The target was a bacterial Phage-Barnase-EndoU-ColicinE5/D-RelE like nuclease 3 domain-containing protein.

Target sequence: MFKVKDPRGITVSLSRVCWNNHIIPEHPIMKHFHKEIKQTLEDPDCIFQSKISKTSHLYFRGHTHFKYGHFYLLVVVEIKVHHGYVKTSFPVYNLSKGGELLWKKD

Starting nanobody, numbered sequentially along the chain: QVQLQESGGGLVQAGGSLRLSCAASGSIDWIGNMGWYRQAPGKQRELVAVIEGGLTSYADSVKGRFTISRDNAKNTVYLQMDSLRPEDTAVYYCNAGPVEGSEFKYWGQGTQVTVSS

The predicted pose of the binder on its target:
Amino acid sequence: MFKVKDPRGITVSLSRVCWNNHIIPEHPIMKHFHKEIKQTLEDPDCIFQSKISKTSHLYFRGHTHFKYGHFYLLVVVEIKVHHGYVKTSFPVYNLSKGGELLWKKD
Amino acid sequence: QVQLQESGGGLVQAGGSLRLSCAASGSIDWIGNMGWYRQAPGKQRELVAVIEGGLTSYADSVKGRFTISRDNAKNTVYLQMDSLRPEDTAVYYCNAGPVEGSEFKYWGQGTQVTVSS
């Protein structure tokens, strides 16, 4: 339902299909974190290459929420030439090891 | 590979309590989220509870009665079931998803919970 630019200048989109048919059914808590997905794509703490799929990039960001406290969010993005597409998103306990580090916030 | 071993099912009277356990074996790098589903005879498998990054979600039918928790050191998830009702009778399945996505899901073999009137 949105397009944003990441810190590398890549346009990343989240579709209604991904949100309604993949994220929400598999990760019900994410219904509260639509805004946090957008923030994670625009202003990640770091981006790793996936160990599972060479064309997937892993965006990580810590968040503080008035109701849910502090948590880390993972957003998995499929990268095609000039565009990224969100595949899934969910909370994680910490910044998981991915493959190669692609980008890190100062 | 991840393997899931459920335990703690059984027969219990209505109003009673039961605690399910599910131990995951394999690399901790594979375990991103864990949860419980159930399937009653003639019904579809339904989500009961899930824990992701320390955050919990529950089906409306079990809120206030069931509590999911996770011991990360043991890679074990628990479901404390209180105030049990005959409608809670089902096979309960542990579920775990990998750290990078939900496309591959690991399932336990299931444990039967039977709540008598």
């Amino acid at each position: 339902m949105f397009k944003v630019k990441d810190p590398r200048g890549i346009t990343v989109s989240l579709s209604r299909v991904c949100w309604n048919n993949h994220i929400i059914p598999e990760h019900p808590i994410m219904k509260h974190f639509h805004k946090e997905i957008k923030q994670t794509l625009e202003d990640p703490d770091c981006i790793f290459q996936s160990k599972i799929s060479k064309t997937s990039h892993l965006y990580f960001r810590g968040h503080t929420h008035f109701k849910y406290g502090h948590f880390y969010l993972l957003v998995v993005v499929e990268i095609k030439v000039h565009h990224g597409y969100v595949k899934t998103s969910f909370p994680v306990y910490n910044l998981s090891k991915g493959g190669e580090l692609l980008w890190k916030k100062d | 590979q991840v393997q899931l071993q459920e335990s703690g099912g059984g027969l219990v009277q209505a109003g009673g309590s039961l605690r399910l356990s599910c131990a995951a074996s394999g690399s901790i790098d594979w375990i991103g989220n864990m949860g419980w589903y159930r399937q009653a005879p003639g019904k579809q498998r339904e989500l009961v509870a899930v824990i992701e990054g320390g955050l919990t979600s529950y089906a409306d039918s079990v809120k206030g009665r069931f509590t999911i928790s996770r011991d990360n050191a043991k890679n074990t998830v628990y479901l404390q079931m209180d105030s049990l009702r005959p409608e809670d009778t089902a096979v309960y399945y542990c579920n775990a998803g990998p750290v990078e996505g939900s496309e591959f899901k690991y399932w336990g073999q299931g444990t039967q919970v039977t709540v008598s009137s």

Every structure here was computed, and every statement about binding came from a prediction for the modelled interface rather than a measurement.

The first mutant, G53->A in the nanobody's CDR2, came out behind the starting design in the prediction. The glycine had only grazed target P91, V92 and Y93, whereas alanine rested against them. Binder V50 also reached target P28, but framework R70 lost target Y93. The added methyl may have shifted the loop, though the contacts gave no clear reason for the loss.

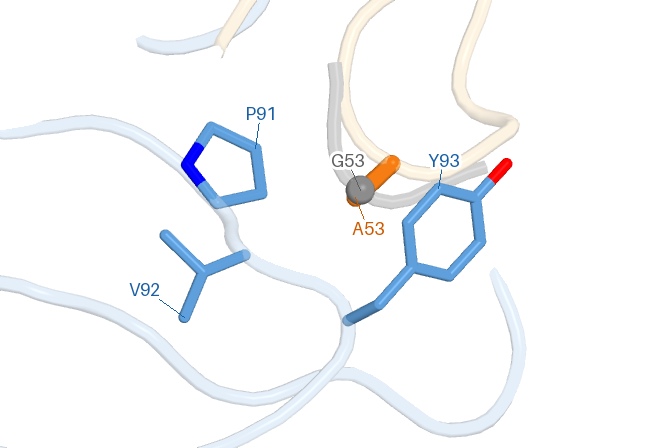
G53->A beside target P91, V92 and Y93, with the old side chain in gray, the new one in orange and target residues in blue. Here and below, any dashes link polar atoms that lie close in one sampled model; the text goes by what most predictions agree on, which may be fewer bonds.

Combining G53->A and L55->Y in CDR2 with F104->I in CDR3 was predicted to diminish binding greatly. Binder L55 had sat in a hydrophobic patch formed by target I29, F33, Y68, F71 and P91, while F104 had made no lasting contact. The mutant could not be placed reliably on the target, so no one replacement could be blamed.

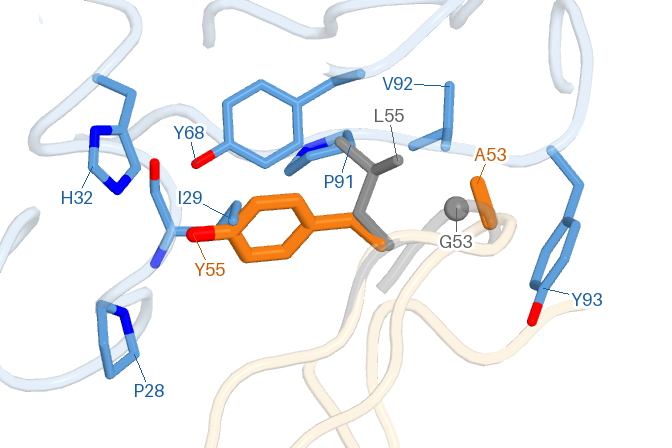
L55->Y and G53->A laid onto the earlier pose, near target I29, Y68, P91 and Y93.

With E100->D and S102->A in CDR3, predicted affinity was higher. The shorter aspartate kept the glutamate's hydrogen bonds to target S50 and the K51 backbone, along with its contact with L58, but let go of I52. Serine had only brushed target E26, H27 and T88; alanine settled against F90, a suitable partner for a methyl group. Binder F104 now met target I52, and binder G53 formed a backbone hydrogen bond with target P91. The pair may have seated the loop better, and both replacements entered the running best.

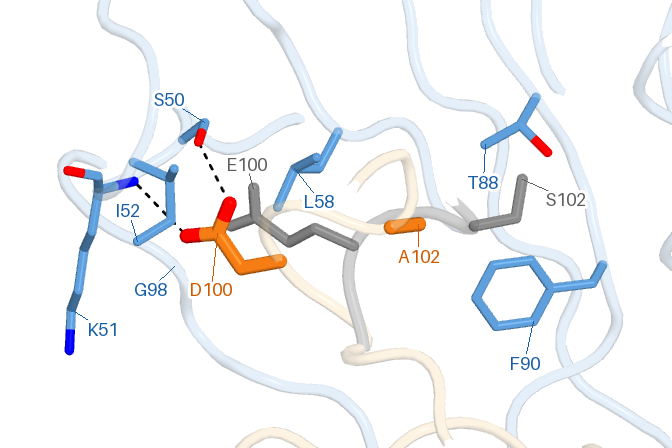
E100->D and S102->A near target S50, K51, I52, L58 and F90.

The mutant carrying D29->F in CDR1, G53->A and V99->I in CDR3 was a much poorer predicted binder than the running best. Neither residue at binder position 29 engaged the target steadily. A53 traded the backbone hydrogen bond to target P91 for contact with P91, V92 and Y93. Binder V99 had touched target F60, V92 and S96, but isoleucine kept only S96. Losing both the bond and that hydrophobic contact may have contributed.

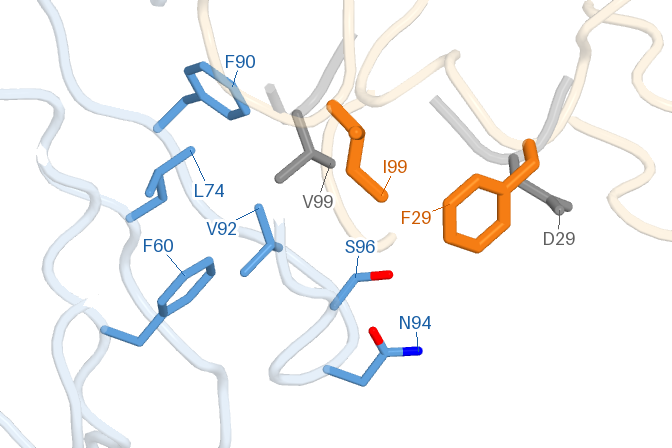
V99->I and D29->F, with target F60, V92 and S96 among the residues drawn.

G101->E, in CDR3, lowered predicted affinity. Glutamate lay against target I52, which glycine had scarcely reached, and binder A102 picked up target T88. A carboxylate is an unfavorable neighbor for a hydrocarbon side chain, and the loop may also have needed glycine's backbone freedom.

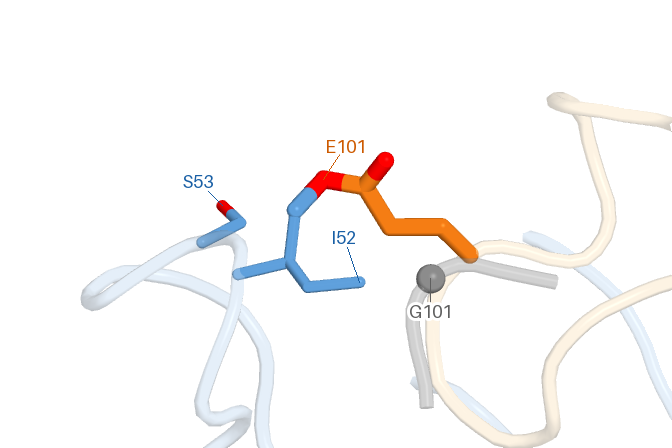
G101->E beside target I52 and S53.

Together, G32->A in CDR1, V99->I and F104->I left predicted binding about unchanged. A32 made firmer contact with target F90 than glycine had, I99 again kept only target S96, and I104 lost target I52. Either those contacts mattered little here or gains and losses cancelled.

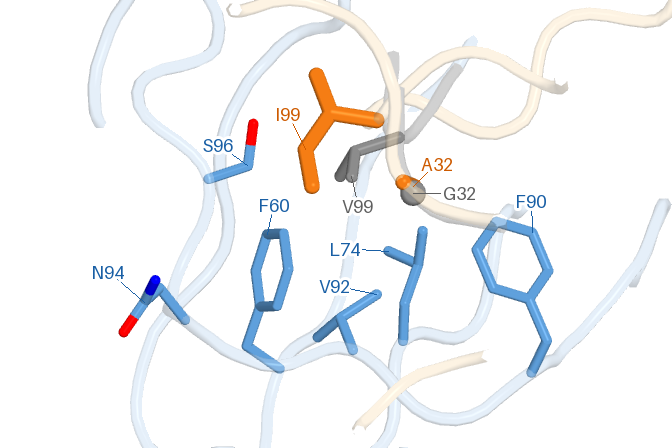
V99->I and G32->A near target F60, F90, V92 and S96.

The single replacement G101->L came out behind the running best in the prediction. Leucine met target I52, a good chemical match, while binder F104 lost its contact with that residue. Since acidic and hydrophobic side chains had both fared poorly, the likelier problem was giving up glycine's small size or flexibility.

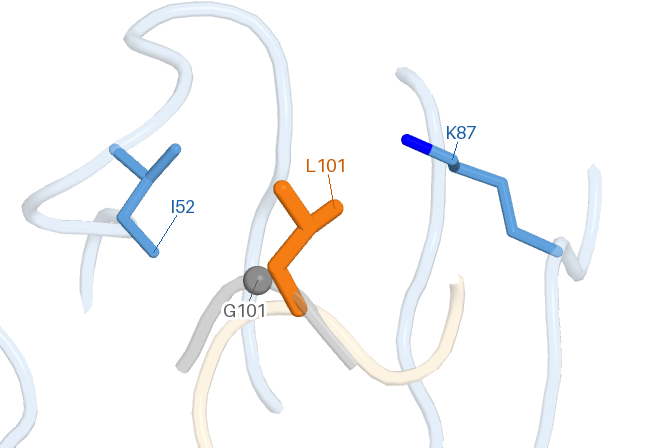
G101->L with target I52 and K87.

Predicted affinity was far lower for W30->I in CDR1 combined with G53->Y and D100->S. In the running best, W30 had leaned on target I52, G53 had bonded to the P91 backbone, and D100 had bonded to S50 and K51. No dependable pose emerged for the mutant. Tyrosine may have been too bulky for so close an approach, but its effect could not be separated from the others.

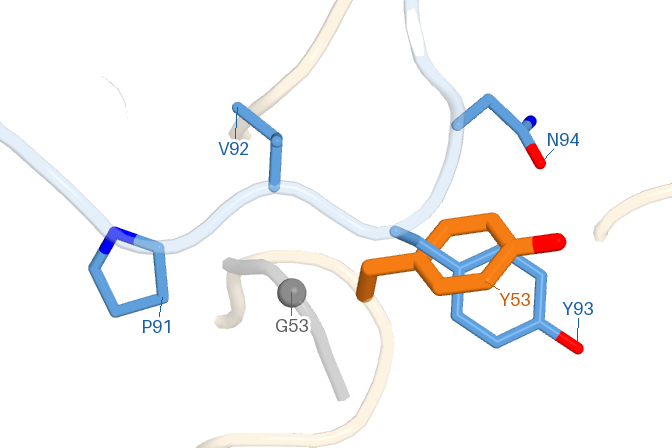
G53->Y laid onto the earlier pose, beside target P91, V92, Y93 and N94.

On its own, L55->Y made a much poorer predicted binder. Tyrosine retained target I29, Y68, F71 and P91 and added hydrogen bonds to the backbone of Y68 and H70, but it lost F33. Binder P98 also took over from F104 at target I52. Leucine's branched side chain apparently fitted the patch in a way that the new bonds did not make up for.

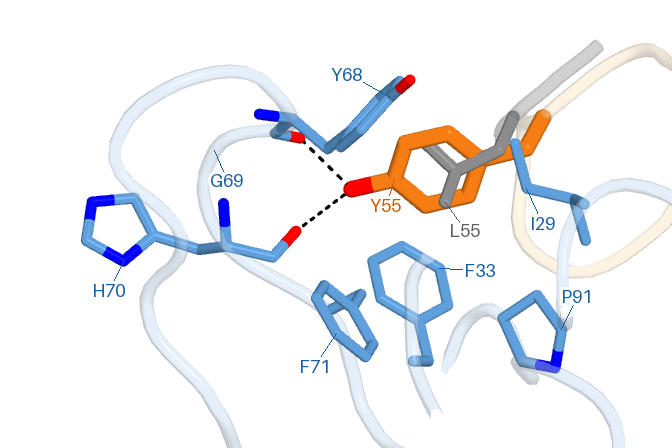
L55->Y among target I29, F33, Y68, H70, F71 and P91.

Tested alone, G32->A made no real difference to predicted affinity. Glycine had skimmed target F90 and P91, and alanine sat against F90. The methyl seemed to be tolerated without adding anything useful, and the running best kept its glycine.

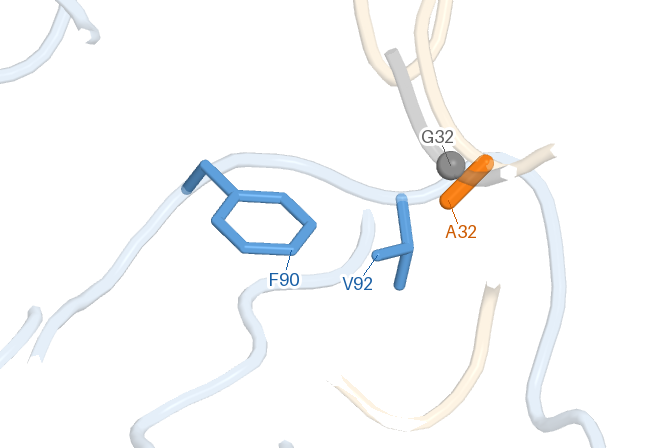
G32->A near target F90 and V92.

The combination of G53->D, D100->E and A102->I fell far behind in the prediction. It altered the binder residues that had contacted target P91, S50 and F90, respectively, and the resulting pose was too uncertain to interpret. Glutamate had been workable at position 100 in the starting design, which cast more suspicion on the charge at 53 or the bulk at 102, though neither was isolated.

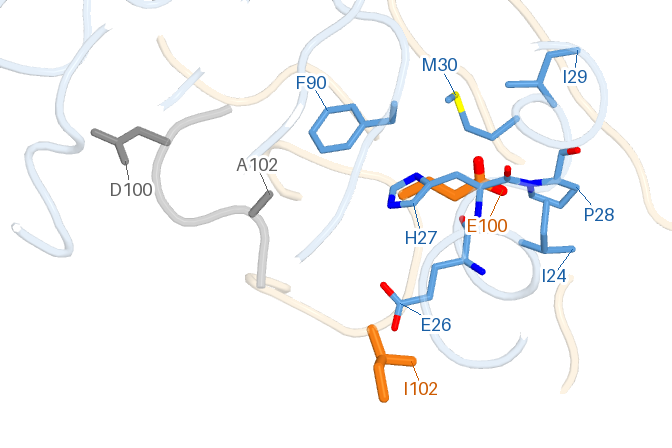
D100->E and A102->I laid onto the earlier pose, with target E26, H27, P28 and F90 among the residues drawn.

Pairing W30->I with G101->M was predicted to diminish binding. Methionine reached target I52, but isoleucine failed to keep the tryptophan's contact with it, and binder F104 lost it too. The result fitted a preference for glycine at binder position 101, although removing the tryptophan could also have contributed.

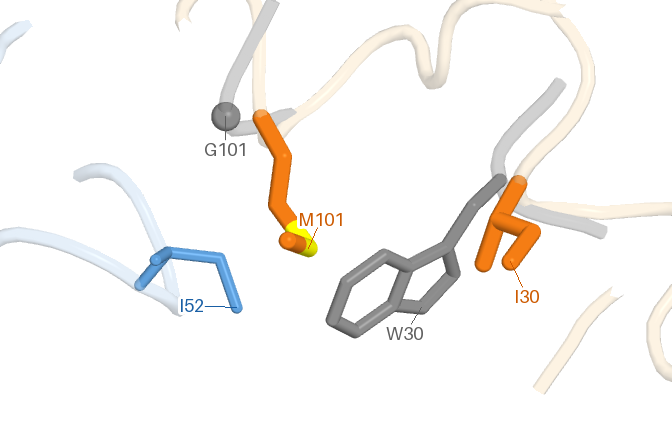
G101->M and W30->I around target I52.

A mutant with G53->A, G97->I in CDR3 and V99->I was a better predicted binder. Binder G97 had made no steady contact, whereas isoleucine lay against the ring of target F90. A53 again exchanged the backbone bond for contact with target P91, V92 and Y93, and this time I99 kept valine's partners, target F60, V92 and S96. Hydrogen bonds also appeared from binder N33 to target H27 and from binder E103 to target S56. Covering F90 was a plausible source of the gain, since the other replacements had not helped before, but G97->I was never tested alone. All three were carried into the running best.

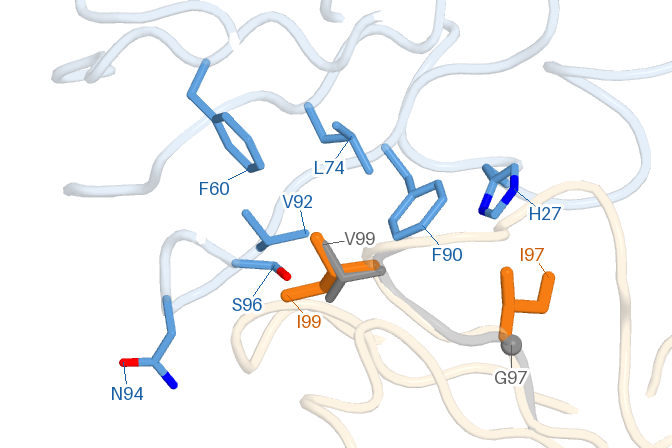
V99->I and G97->I near target H27, F60, F90, V92 and S96.

In this new background, L55->Y gave lower predicted affinity. Leucine had contacted target I29, F33, Y68 and P91. Tyrosine added F71 and a hydrogen bond to the Y68 backbone but again gave up F33, and binder S57 lost its bond to the backbone of target I29. The larger ring may have nudged CDR2 out of position.

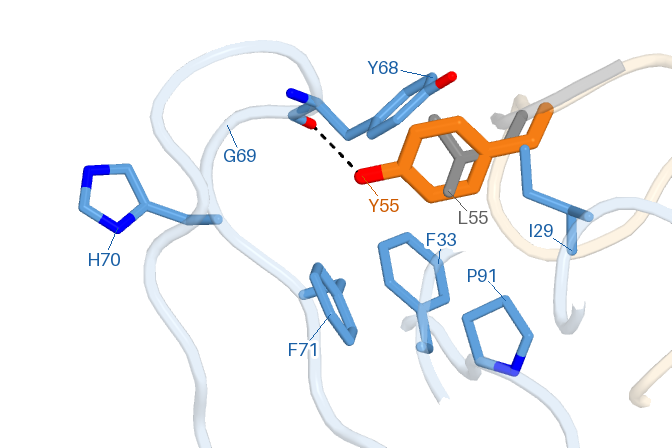
L55->Y with target I29, F33, Y68, F71 and P91.

S57->L, in CDR2, was predicted to diminish binding sharply. Serine had touched target P28 and hydrogen-bonded to the I29 backbone; leucine touched both residues but had no hydroxyl to offer. Binder E52 also lost target I29, and binder E103 lost target S56 and K87. New contacts from binder I97 to target H27 and binder D100 to target I52 did not compensate. These scattered changes suggested that the added bulk disturbed the fit beyond the one missing bond.

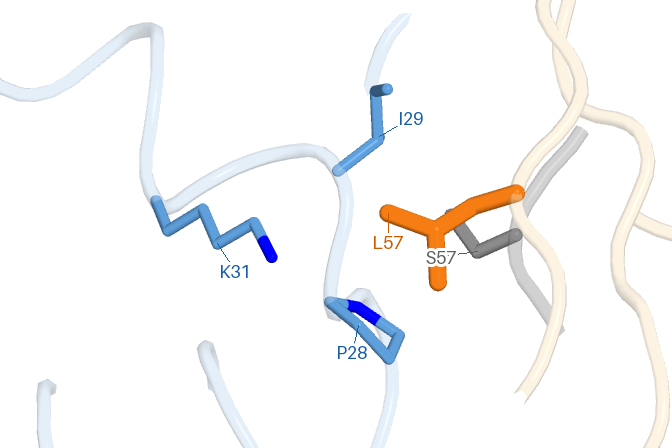
S57->L beside target P28, I29 and K31.

The CDR1 replacement N33->T came out ahead in the prediction and joined the running best. Asparagine had hydrogen-bonded to target H27 and touched F90, while threonine simply rested against H27. The contacts did not explain the gain, though a compact, branched side chain may have fitted more easily beside the histidine.

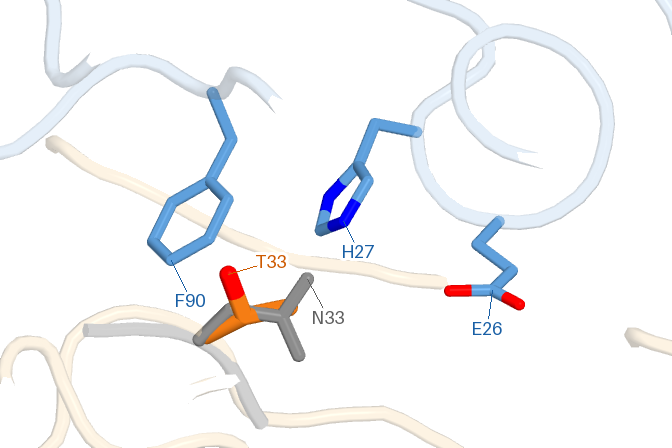
N33->T near target E26, H27 and F90.

With D29->F and L55->Y, predicted affinity stayed about level with the running best. Binder position 29 remained without a steady partner. Tyrosine once more gained target F71 and the Y68 backbone bond while losing F33. Binder S57 lost its bond to target I29 and A53 lost target Y93, but binder G54 bonded to Y93 through the backbone and binder V50 reached target P28. Those gains may have offset the tyrosine's earlier cost, although D29->F or the presence of T33 could also have mattered. Neither replacement was kept.

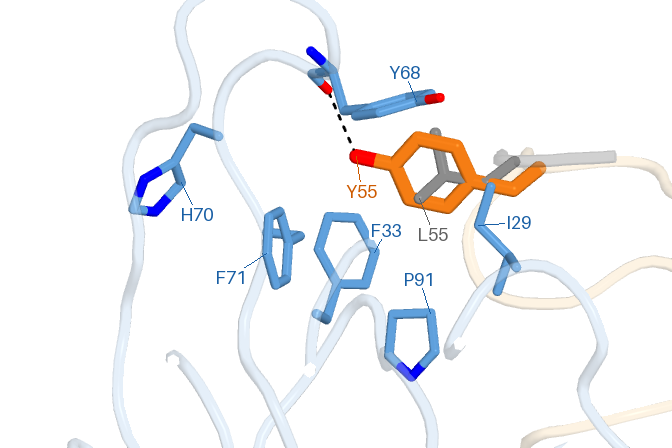
L55->Y surrounded by target I29, F33, Y68, H70, F71 and P91.

The best design overall carried N33->T, G53->A, G97->I, V99->I, E100->D and S102->A. It was a far better predicted binder than the starting nanobody, and its interface was modelled with confidence.

Final sequence: QVQLQESGGGLVQAGGSLRLSCAASGSIDWIGTMGWYRQAPGKQRELVAVIEAGLTSYADSVKGRFTISRDNAKNTVYLQMDSLRPEDTAVYYCNAIPIDGAEFKYWGQGTQVTVSS

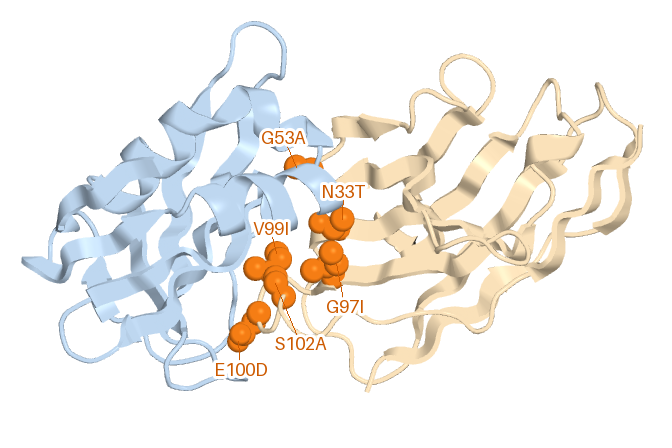
The final complex, with the target in pale blue, the binder in pale orange and side chains that differ from the start as orange spheres.

The predictions favored a binder that covered this target's hydrophobic surfaces with modestly sized side chains. Binder L55 filled the patch of target I29, F33, Y68 and P91, I97 and A102 flanked target F90, and I99 met target F60 and V92. Binder A53 lay along target P91 to Y93, though it and I99 were part of a gain only alongside I97. Framework L47 covered target P28, and F104 covered target I52.

Polar groups held the rest of the modelled interface. Binder E52 hydrogen-bonded to target H27, where T33 was preferred to asparagine as a neighbor. The small hydroxyl side chain of binder S57 reached the backbone of target I29, and the short acid D100 bonded to target S50 and the K51 backbone. Binder E103 bonded to target S56 and formed a salt bridge with K87, while binder K105 paired with target E26. E52, E103 and K105 were never varied, so their importance was inferred from contacts alone.

The predictions argued for keeping glycine at binder position 101 and avoiding leucine at 57 and tyrosine at 55, which was neutral at best. Large or charged residues at 53 looked risky, although they appeared only in combinations. Added contacts and hydrogen bonds often brought no predicted gain, and the favored side chains were those that appeared to fit without crowding the loops.